Q: A glutamate sits on a loop of the target, between a proline and a phenylalanine. What protein is this, and what is meant to bind it?

A: It is a HicA family addiction module toxin from the Terrabacteria group, possibly one domain of it, and the binder is a nanobody. Every structure and outcome here comes from prediction, with nothing measured in an assay.

Q: Here is the target: MAQRPKRATGRQLVRALERLGWRVDRTKGSHHIMRHPEFRRTTLSIPVHGNQALPIGTLMNILKDAQVDVERFNELV

And the starting nanobody: QVQLVETGGGLVQPGGSLRLSCAASGFDISDHFMGWARQVPGKGLEWVSYIRLFGVTYYQDSVKGRFTISRDNAKSTVYLQMNSLKPEDTAVYYCATVKGFTSSVSGFGSWGQGTQVTVSS

Computed backbone of the complex, before any changes:
Amino acid sequence: MAQRPKRATGRQLVRALERLGWRVDRTKGSHHIMRHPEFRRTTLSIPVHGNQALPIGTLMNILKDAQVDVERFNELV
Amino acid sequence: QVQLVETGGGLVQPGGSLRLSCAASGFDISDHFMGWARQVPGKGLEWVSYIRLFGVTYYQDSVKGRFTISRDNAKSTVYLQMNSLKPEDTAVYYCATVKGFTSSVSGFGSWGQGTQVTVSS
């Protein structure tokens, strides 16, 4: 059964991903570019716009690419 | 063909210990998160533990401090050391691949056939 993700800002998503071992490699404009040593071929691009929550579709696509299920994500925000 | 075969289950008294083994074939376990789940009688399937590629481990709260997951990639084997066993740990234990960072069994992929662990006086 799929849970719905909690609303989150880009900053909140970056912090959640850091708790799972993702690291900000660099910033590119408003985007934080993240890498993980166990997923060497994957980079993530996280838009960070102050306190603005991410659109749900953007959040879901990033979680899919990061291989983080919604239940785990909801525990981290 | 992916296969996971669990061994080491059995009957044990409360407070006892068991070591489960999971022999993998048909794929390279060094490329996968590996984990354990259990089917408790009268309850659903629940995750127990999993281990990342580089050895970081995760445990459900009810087993933290009592269970230890480990892997031996050269032998294609995953282990679950279970100490201080309680009657509520009675279940069929399954080895599985894990698809990333999950807190549910929906994130578990290929499964073994399971091994029965019974904790009873």
């Amino acid at each position: 059964m799929a849970q719905r993700p909690k609303r989150a800002t880009g900053r909140q998503l970056v912090r959640a991903l850091e708790r799972l071992g993702w690291r900000v490699d660099r910033t590119k404009g408003s985007h934080h570019i993240m890498r993980h040593p166990e997923f060497r071929r994957t980079t993530l691009s996280i838009p960070v716009h102050g306190n603005q929550a991410l659109p749900i579709g953007t959040l879901m696509n990033i979680l899919k690419d990061a291989q983080v299920d919604v239940e785990r994500f909801n525990e981290l925000v | 063909q992916v296969q996971l075969v669990e061994t080491g289950g059995g009957l044990v008294q409360p407070g006892g210990s068991l070591r489960l083994s999971c022999a993998a074939s048909g794929f390279d376990i060094s490329d996968h998160f590996m984990g354990w789940a259990r089917q408790v009688p009268g309850k659903g399937l629940e995750w127990v533990s999993y281990i990342r590629l580089f050895g970081v481990t995760y445990y459900q709260d009810s087993v933290k401090g009592r269970f230890t997951i480990s892997r031996d990639n050269a032998k294609s084997t995953v282990y679950l050391q279970m100490n201080s066993l309680k009657p509520e740990d009675t279940a069929v234990y399954y080895c599985a691949t894990v698809k990333g960072f999950t807190s549910s069994v929906s994130g578990f992929g290929s499964w073994g056939q399971g091994t029965q662990v019974t904790v009873s006086s």

Numbering runs sequentially along each chain, without an antibody scheme. How do they meet?

A: The binder's CDR2 lies against that glutamate, Glu38. In CDR3, Phe101 rests on target Leu20, His36, Phe39 and Val68, while Thr102 and Ser103 reach target Asp69, Arg72 and Glu75. Each round edits the incumbent, the best nanobody so far.

Q: The first round changes Arg52 to His in CDR2. Is that a better binder than the incumbent?

A: No, it is predicted to be poorer. Arg52 forms a salt bridge with target Glu38 and hydrogen-bonds to the backbone of target Leu20. Histidine, shorter and mostly neutral, probably cannot do the same, though the variant has no reliable pose to inspect.

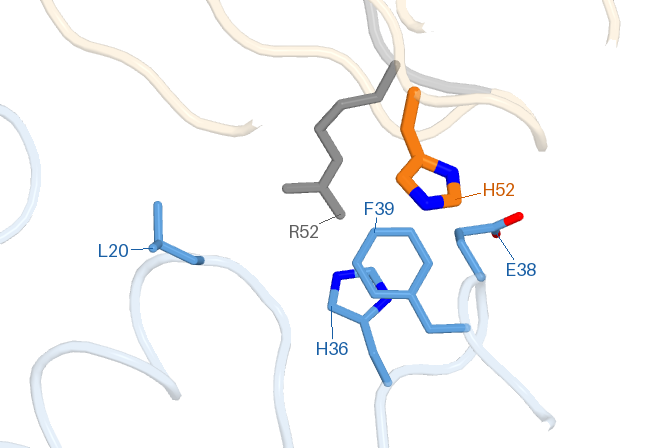
Arg52 to His near target Leu20, His36, Glu38 and Phe39, with the old side chain gray, the new one orange and target residues blue. These views use one predicted model apiece and draw its polar contacts as dashes; some don't hold up in repeat predictions, and the text doesn't count them.

Q: How is binding affected by Arg52 to Thr with Leu53 to Arg?

A: Positively, with a large predicted gain, and this becomes the incumbent. Thr52 gives up the Leu20 bond but hydrogen-bonds to target Glu38. Arg53 takes over the salt bridge, keeps leucine's contacts and adds a bond to Glu38's backbone. The charge may be better placed at 53, but neither edit is tested alone.

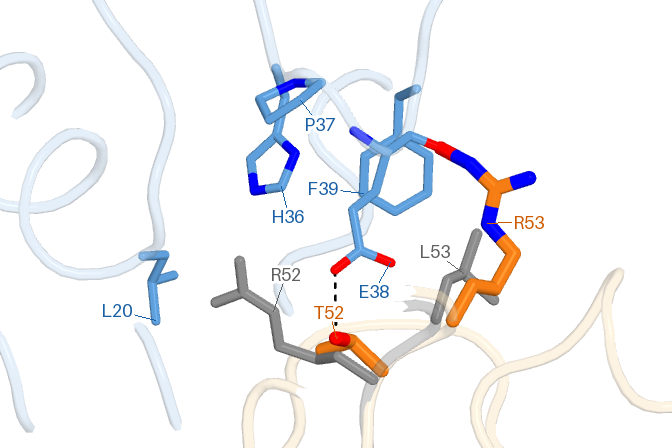
Arg52 to Thr and Leu53 to Arg beside target Pro37, Glu38 and Phe39.

Q: Is binding preserved with Thr52 to Ser and Phe54 to Tyr?

A: No, predicted binding falls sharply. Ser52 still hydrogen-bonds to target Glu38 but, lacking threonine's methyl, stops packing against it. Tyr54 still lies against target Pro37 and Glu38 but loses its backbone bond to the glutamate. Either loss could matter.

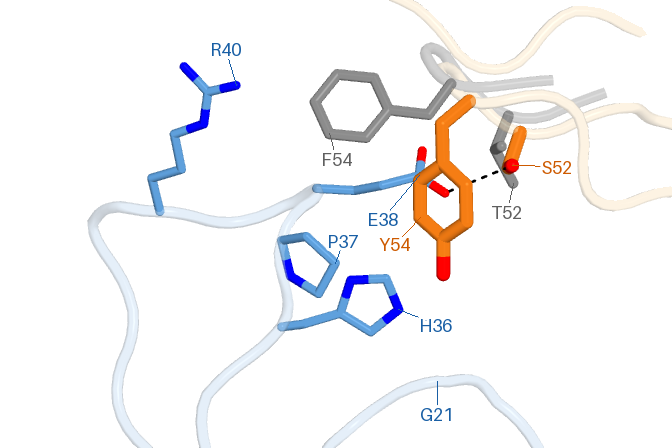
Thr52 to Ser and Phe54 to Tyr near target Pro37, Glu38 and Arg40.

Q: Does Phe101 to Val with Ser104 to Asp, both in CDR3, make a better binder?

A: No, a far poorer one in the prediction, with no dependable pose. Valine is probably too small for the hydrophobic patch under Phe101. Ser104 only grazes target Asp69 and Glu71, which could repel an aspartate.

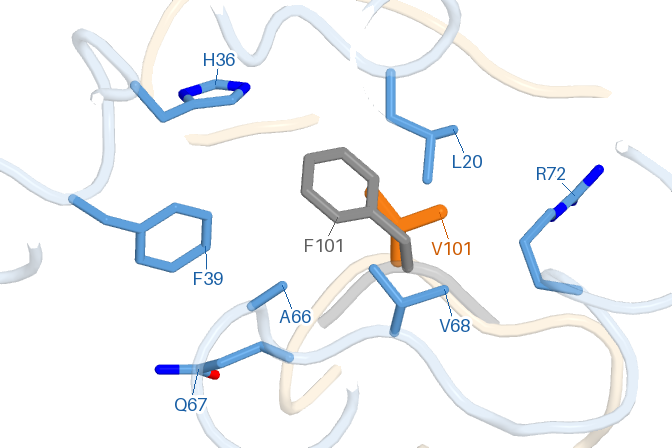
Phe101 to Val, laid onto the earlier design's pose, near target Leu20, His36, Phe39 and Val68.

Q: What do Tyr50 to Trp and Phe101 to Arg do to binding?

A: They are predicted to harm it badly, and no convincing pose emerges. Tryptophan lacks the hydroxyl with which Tyr50 presumably bonds to target Arg72, and arginine brings a charge to a largely nonpolar patch.

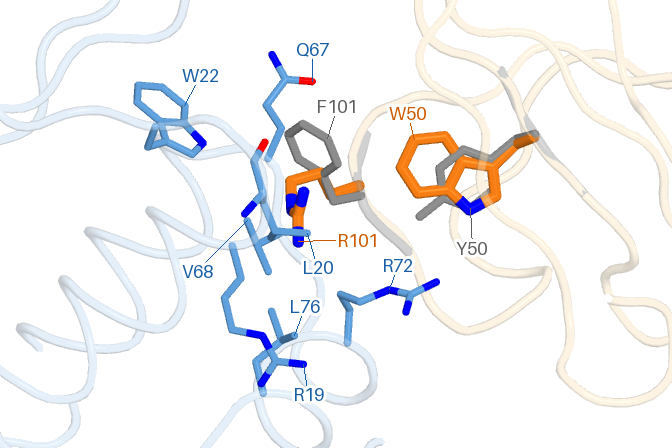
Tyr50 to Trp and Phe101 to Arg, laid onto the earlier design's pose, near target Leu20, Val68 and Arg72.

Q: Is binding retained with Tyr50 to Asp and Phe54 to Lys?

A: No, computed binding is greatly reduced, and the pose is uncertain. Both charges look complementary to the target, but aspartate may be too short to reach Arg72, and lysine may cover Pro37 poorly.

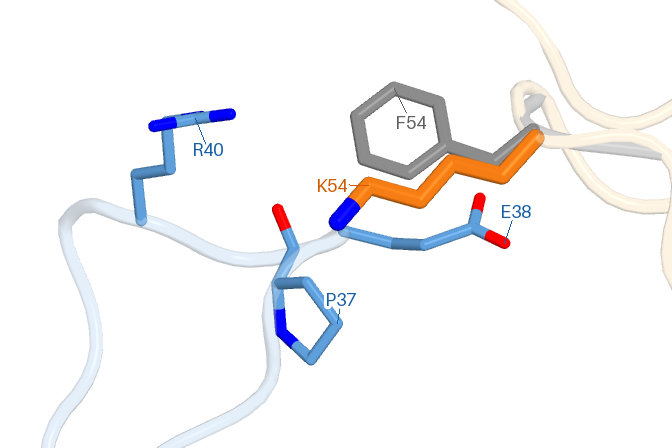
Phe54 to Lys, laid onto the earlier design's pose, near target Pro37, Glu38 and Arg40.

Q: Does Phe101 to Leu with Ser104 to Glu beat the incumbent?

A: No, it is predicted to bind far worse, again without a trustworthy pose. Leucine is hydrophobic but lacks the flat ring, and glutamate adds an acid near target Asp69 and Glu71. The effects cannot be separated.

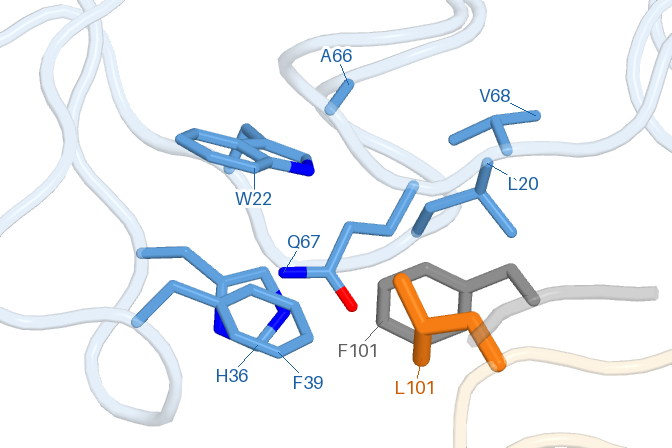
Phe101 to Leu among target Leu20, His36, Phe39 and Val68.

Q: How does Phe54 to Leu, on its own, affect binding?

A: Positively: predicted binding improves, and the edit is kept. Leucine retains the packing on target Pro37 and Glu38 and the backbone bond to Glu38, while binder Phe33 in CDR1 now also touches that glutamate. A smaller hydrophobic side chain may let the loops settle more snugly.

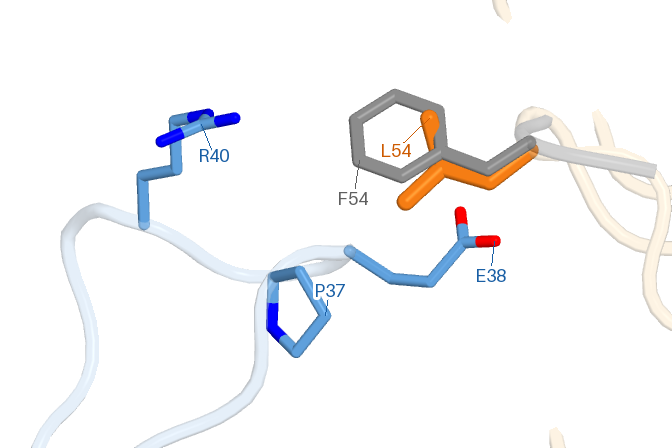
Phe54 to Leu beside target Pro37, Glu38 and Arg40.

Q: Is binding preserved with Tyr58 to Lys in CDR2 and Phe101 to Tyr?

A: No, the predicted drop is large. Tyr58 rests on target Leu20, whereas Lys58 loses that contact and puts a positive charge near target Arg72. Tyr101 gains hydrogen bonds to target His36 and Leu20's backbone, but binder Tyr50 and Thr102 lose theirs to Arg72. Repulsion is plausible, though the added hydroxyl may share the blame.

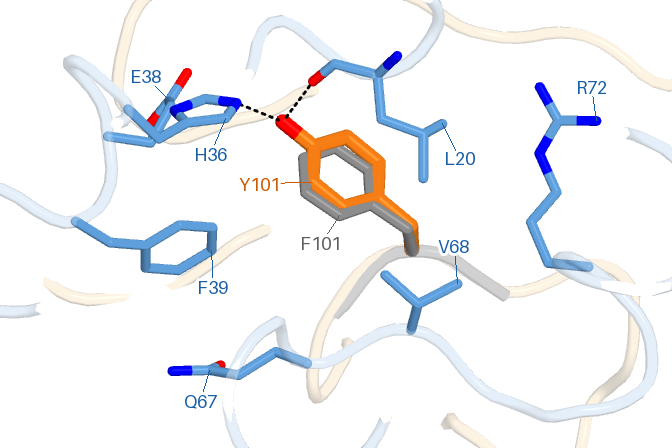
Phe101 to Tyr near target Leu20, His36, Phe39 and Arg72.

Q: Is the version with Arg53 to Thr and Thr102 to Ser a better binder?

A: No, it is expected to be much poorer. Thr53 hydrogen-bonds to target Glu38 but loses arginine's salt bridge and packing. Ser102 keeps threonine's bonds to target Asp69 and Arg72, so position 53 is the likelier cause, without being isolated.

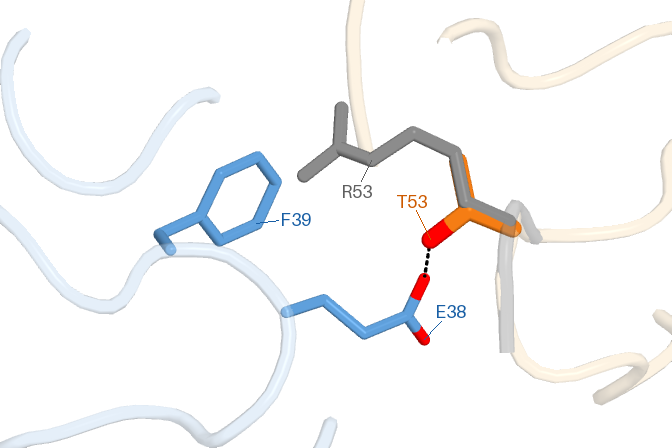
Arg53 to Thr beside target Glu38 and Phe39.

Q: How does binding respond to Phe33 to Trp and Ser103 to Leu?

A: Negatively, in the prediction. Trp33 keeps the packing on target Glu38 and Phe39 and adds a hydrogen bond to Glu38. Leu103 lies against target Glu71, Arg72 and Glu75 but loses serine's hydrogen bonds to them, perhaps a poor trade on a charged helix.

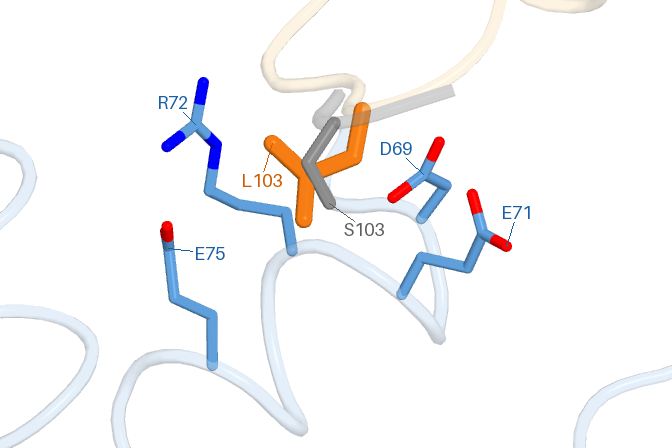
Ser103 to Leu beside target Asp69, Glu71, Arg72 and Glu75.

Q: Does binding hold with Val56 to Thr in CDR2 and Gly109 to Ser in CDR3?

A: It holds and improves, by prediction, giving a new incumbent. Neither position touches the target consistently, before or after. Binder Ser103 trades its bonds to the backbone of target Glu71 and Arg72 for packing on Glu71 and a bond to Arg72's side chain. The contacts do not clearly explain the gain.

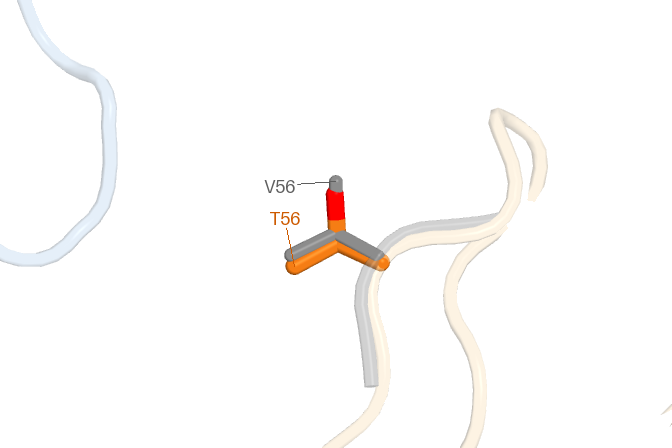
Val56 to Thr, with no target residue close enough to be drawn.

Q: Does Ser103 to Asn make a better binder?

A: No, they are predicted to be on par, so serine stays. Asparagine loses the hydrogen bonds to target Arg72 and Glu75 but keeps the backbone bond to Asp69 and the packing on Glu71 and Arg72. The lost bonds therefore seem dispensable, at least with a modest polar replacement.

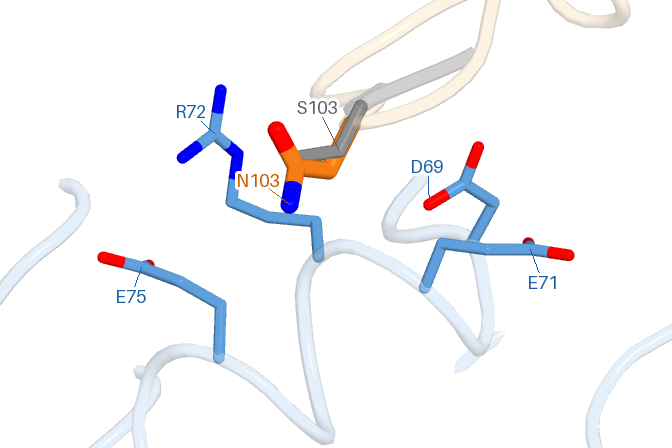
Ser103 to Asn beside target Asp69, Glu71, Arg72 and Glu75.

Q: How is binding affected by Phe101 to Trp with Ser104 to Tyr?

A: Negatively, as modelled. Trp101 keeps phenylalanine's packing and its backbone bonds to target Gln67 and Asp69, and spreads onto Trp22, Glu38 and Gln67. Tyr104 now leans on target Glu71. Contact grows, so the contacts leave the decline unexplained.

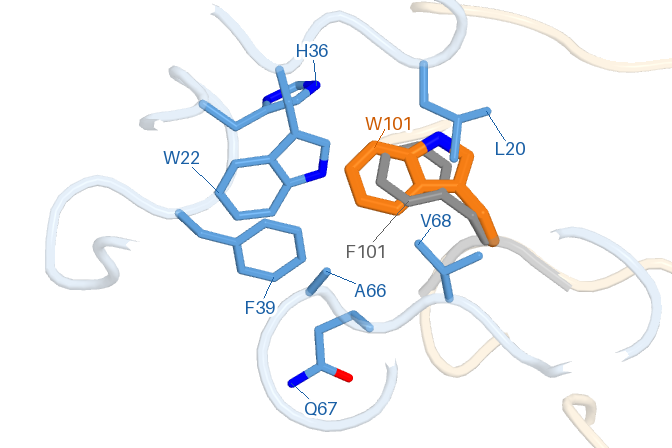
Phe101 to Trp among target Leu20, Trp22, His36, Phe39 and Val68.

Q: Is binding preserved with Ser103 to Trp and Ser104 to Val?

A: No, it is predicted to fall steeply. Both residues pack on the target helix, but serine's bonds to Arg72 and Glu75 vanish. Binder Tyr50 and Thr102 also let go of Arg72, and binder Tyr58 leaves target Leu20, suggesting that the bulk displaces the nanobody.

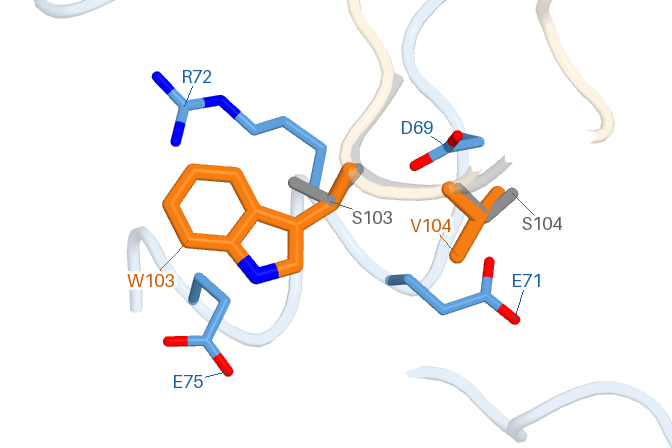
Ser103 to Trp and Ser104 to Val beside target Asp69, Glu71, Arg72 and Glu75.

Q: Is the Tyr50 to Gly version better than the incumbent?

A: No, it is predicted to be far poorer. The hydrogen bond to target Arg72 disappears, and glycine makes no lasting contact. This lone edit shows that the tyrosine matters, whether through that bond or through its ring supporting the binder's loops.

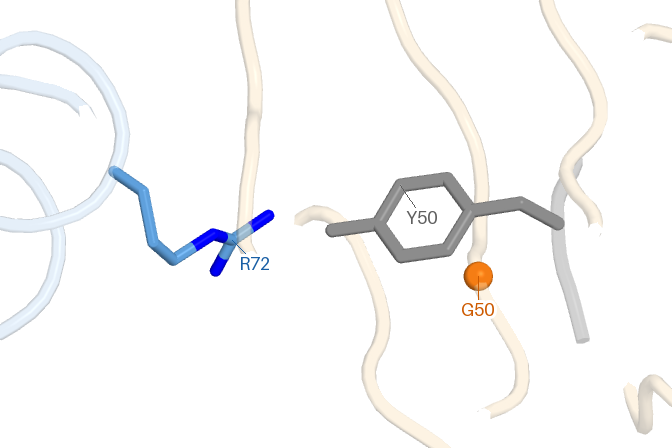
Tyr50 to Gly near target Arg72.

Q: Which design is best overall?

A: The one carrying Arg52 to Thr, Leu53 to Arg, Phe54 to Leu, Val56 to Thr and Gly109 to Ser. It has a confidently modelled interface and is predicted to bind far better than the start.

Its sequence is: QVQLVETGGGLVQPGGSLRLSCAASGFDISDHFMGWARQVPGKGLEWVSYITRLGTTYYQDSVKGRFTISRDNAKSTVYLQMNSLKPEDTAVYYCATVKGFTSSVSGFSSWGQGTQVTVSS

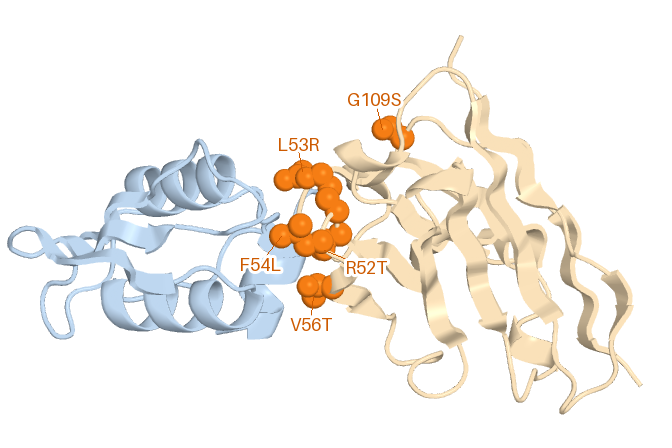
The whole final complex, with the target pale blue, the binder pale orange and side chains that differ from the start as orange spheres.

Q: What does this target want from a binder?

A: The predictions favor surrounding target Glu38 with a small hydrogen-bonding Thr52, a positive Arg53 and a compact hydrophobic Leu54. They favor Phe101 on the patch formed by target Leu20, His36, Phe39 and Val68, although every replacement there comes with another edit. Along the target's helices, they favor Tyr50 and Thr102 bonding to Arg72, Tyr58 on Leu20, and a small polar residue at 103.

They disfavor removing Tyr50 and, less certainly because the edits are paired, a positive charge near target Arg72, acids at binder 104, and bulky side chains at 103 and 104. Extra contact alone does not promise better predicted binding.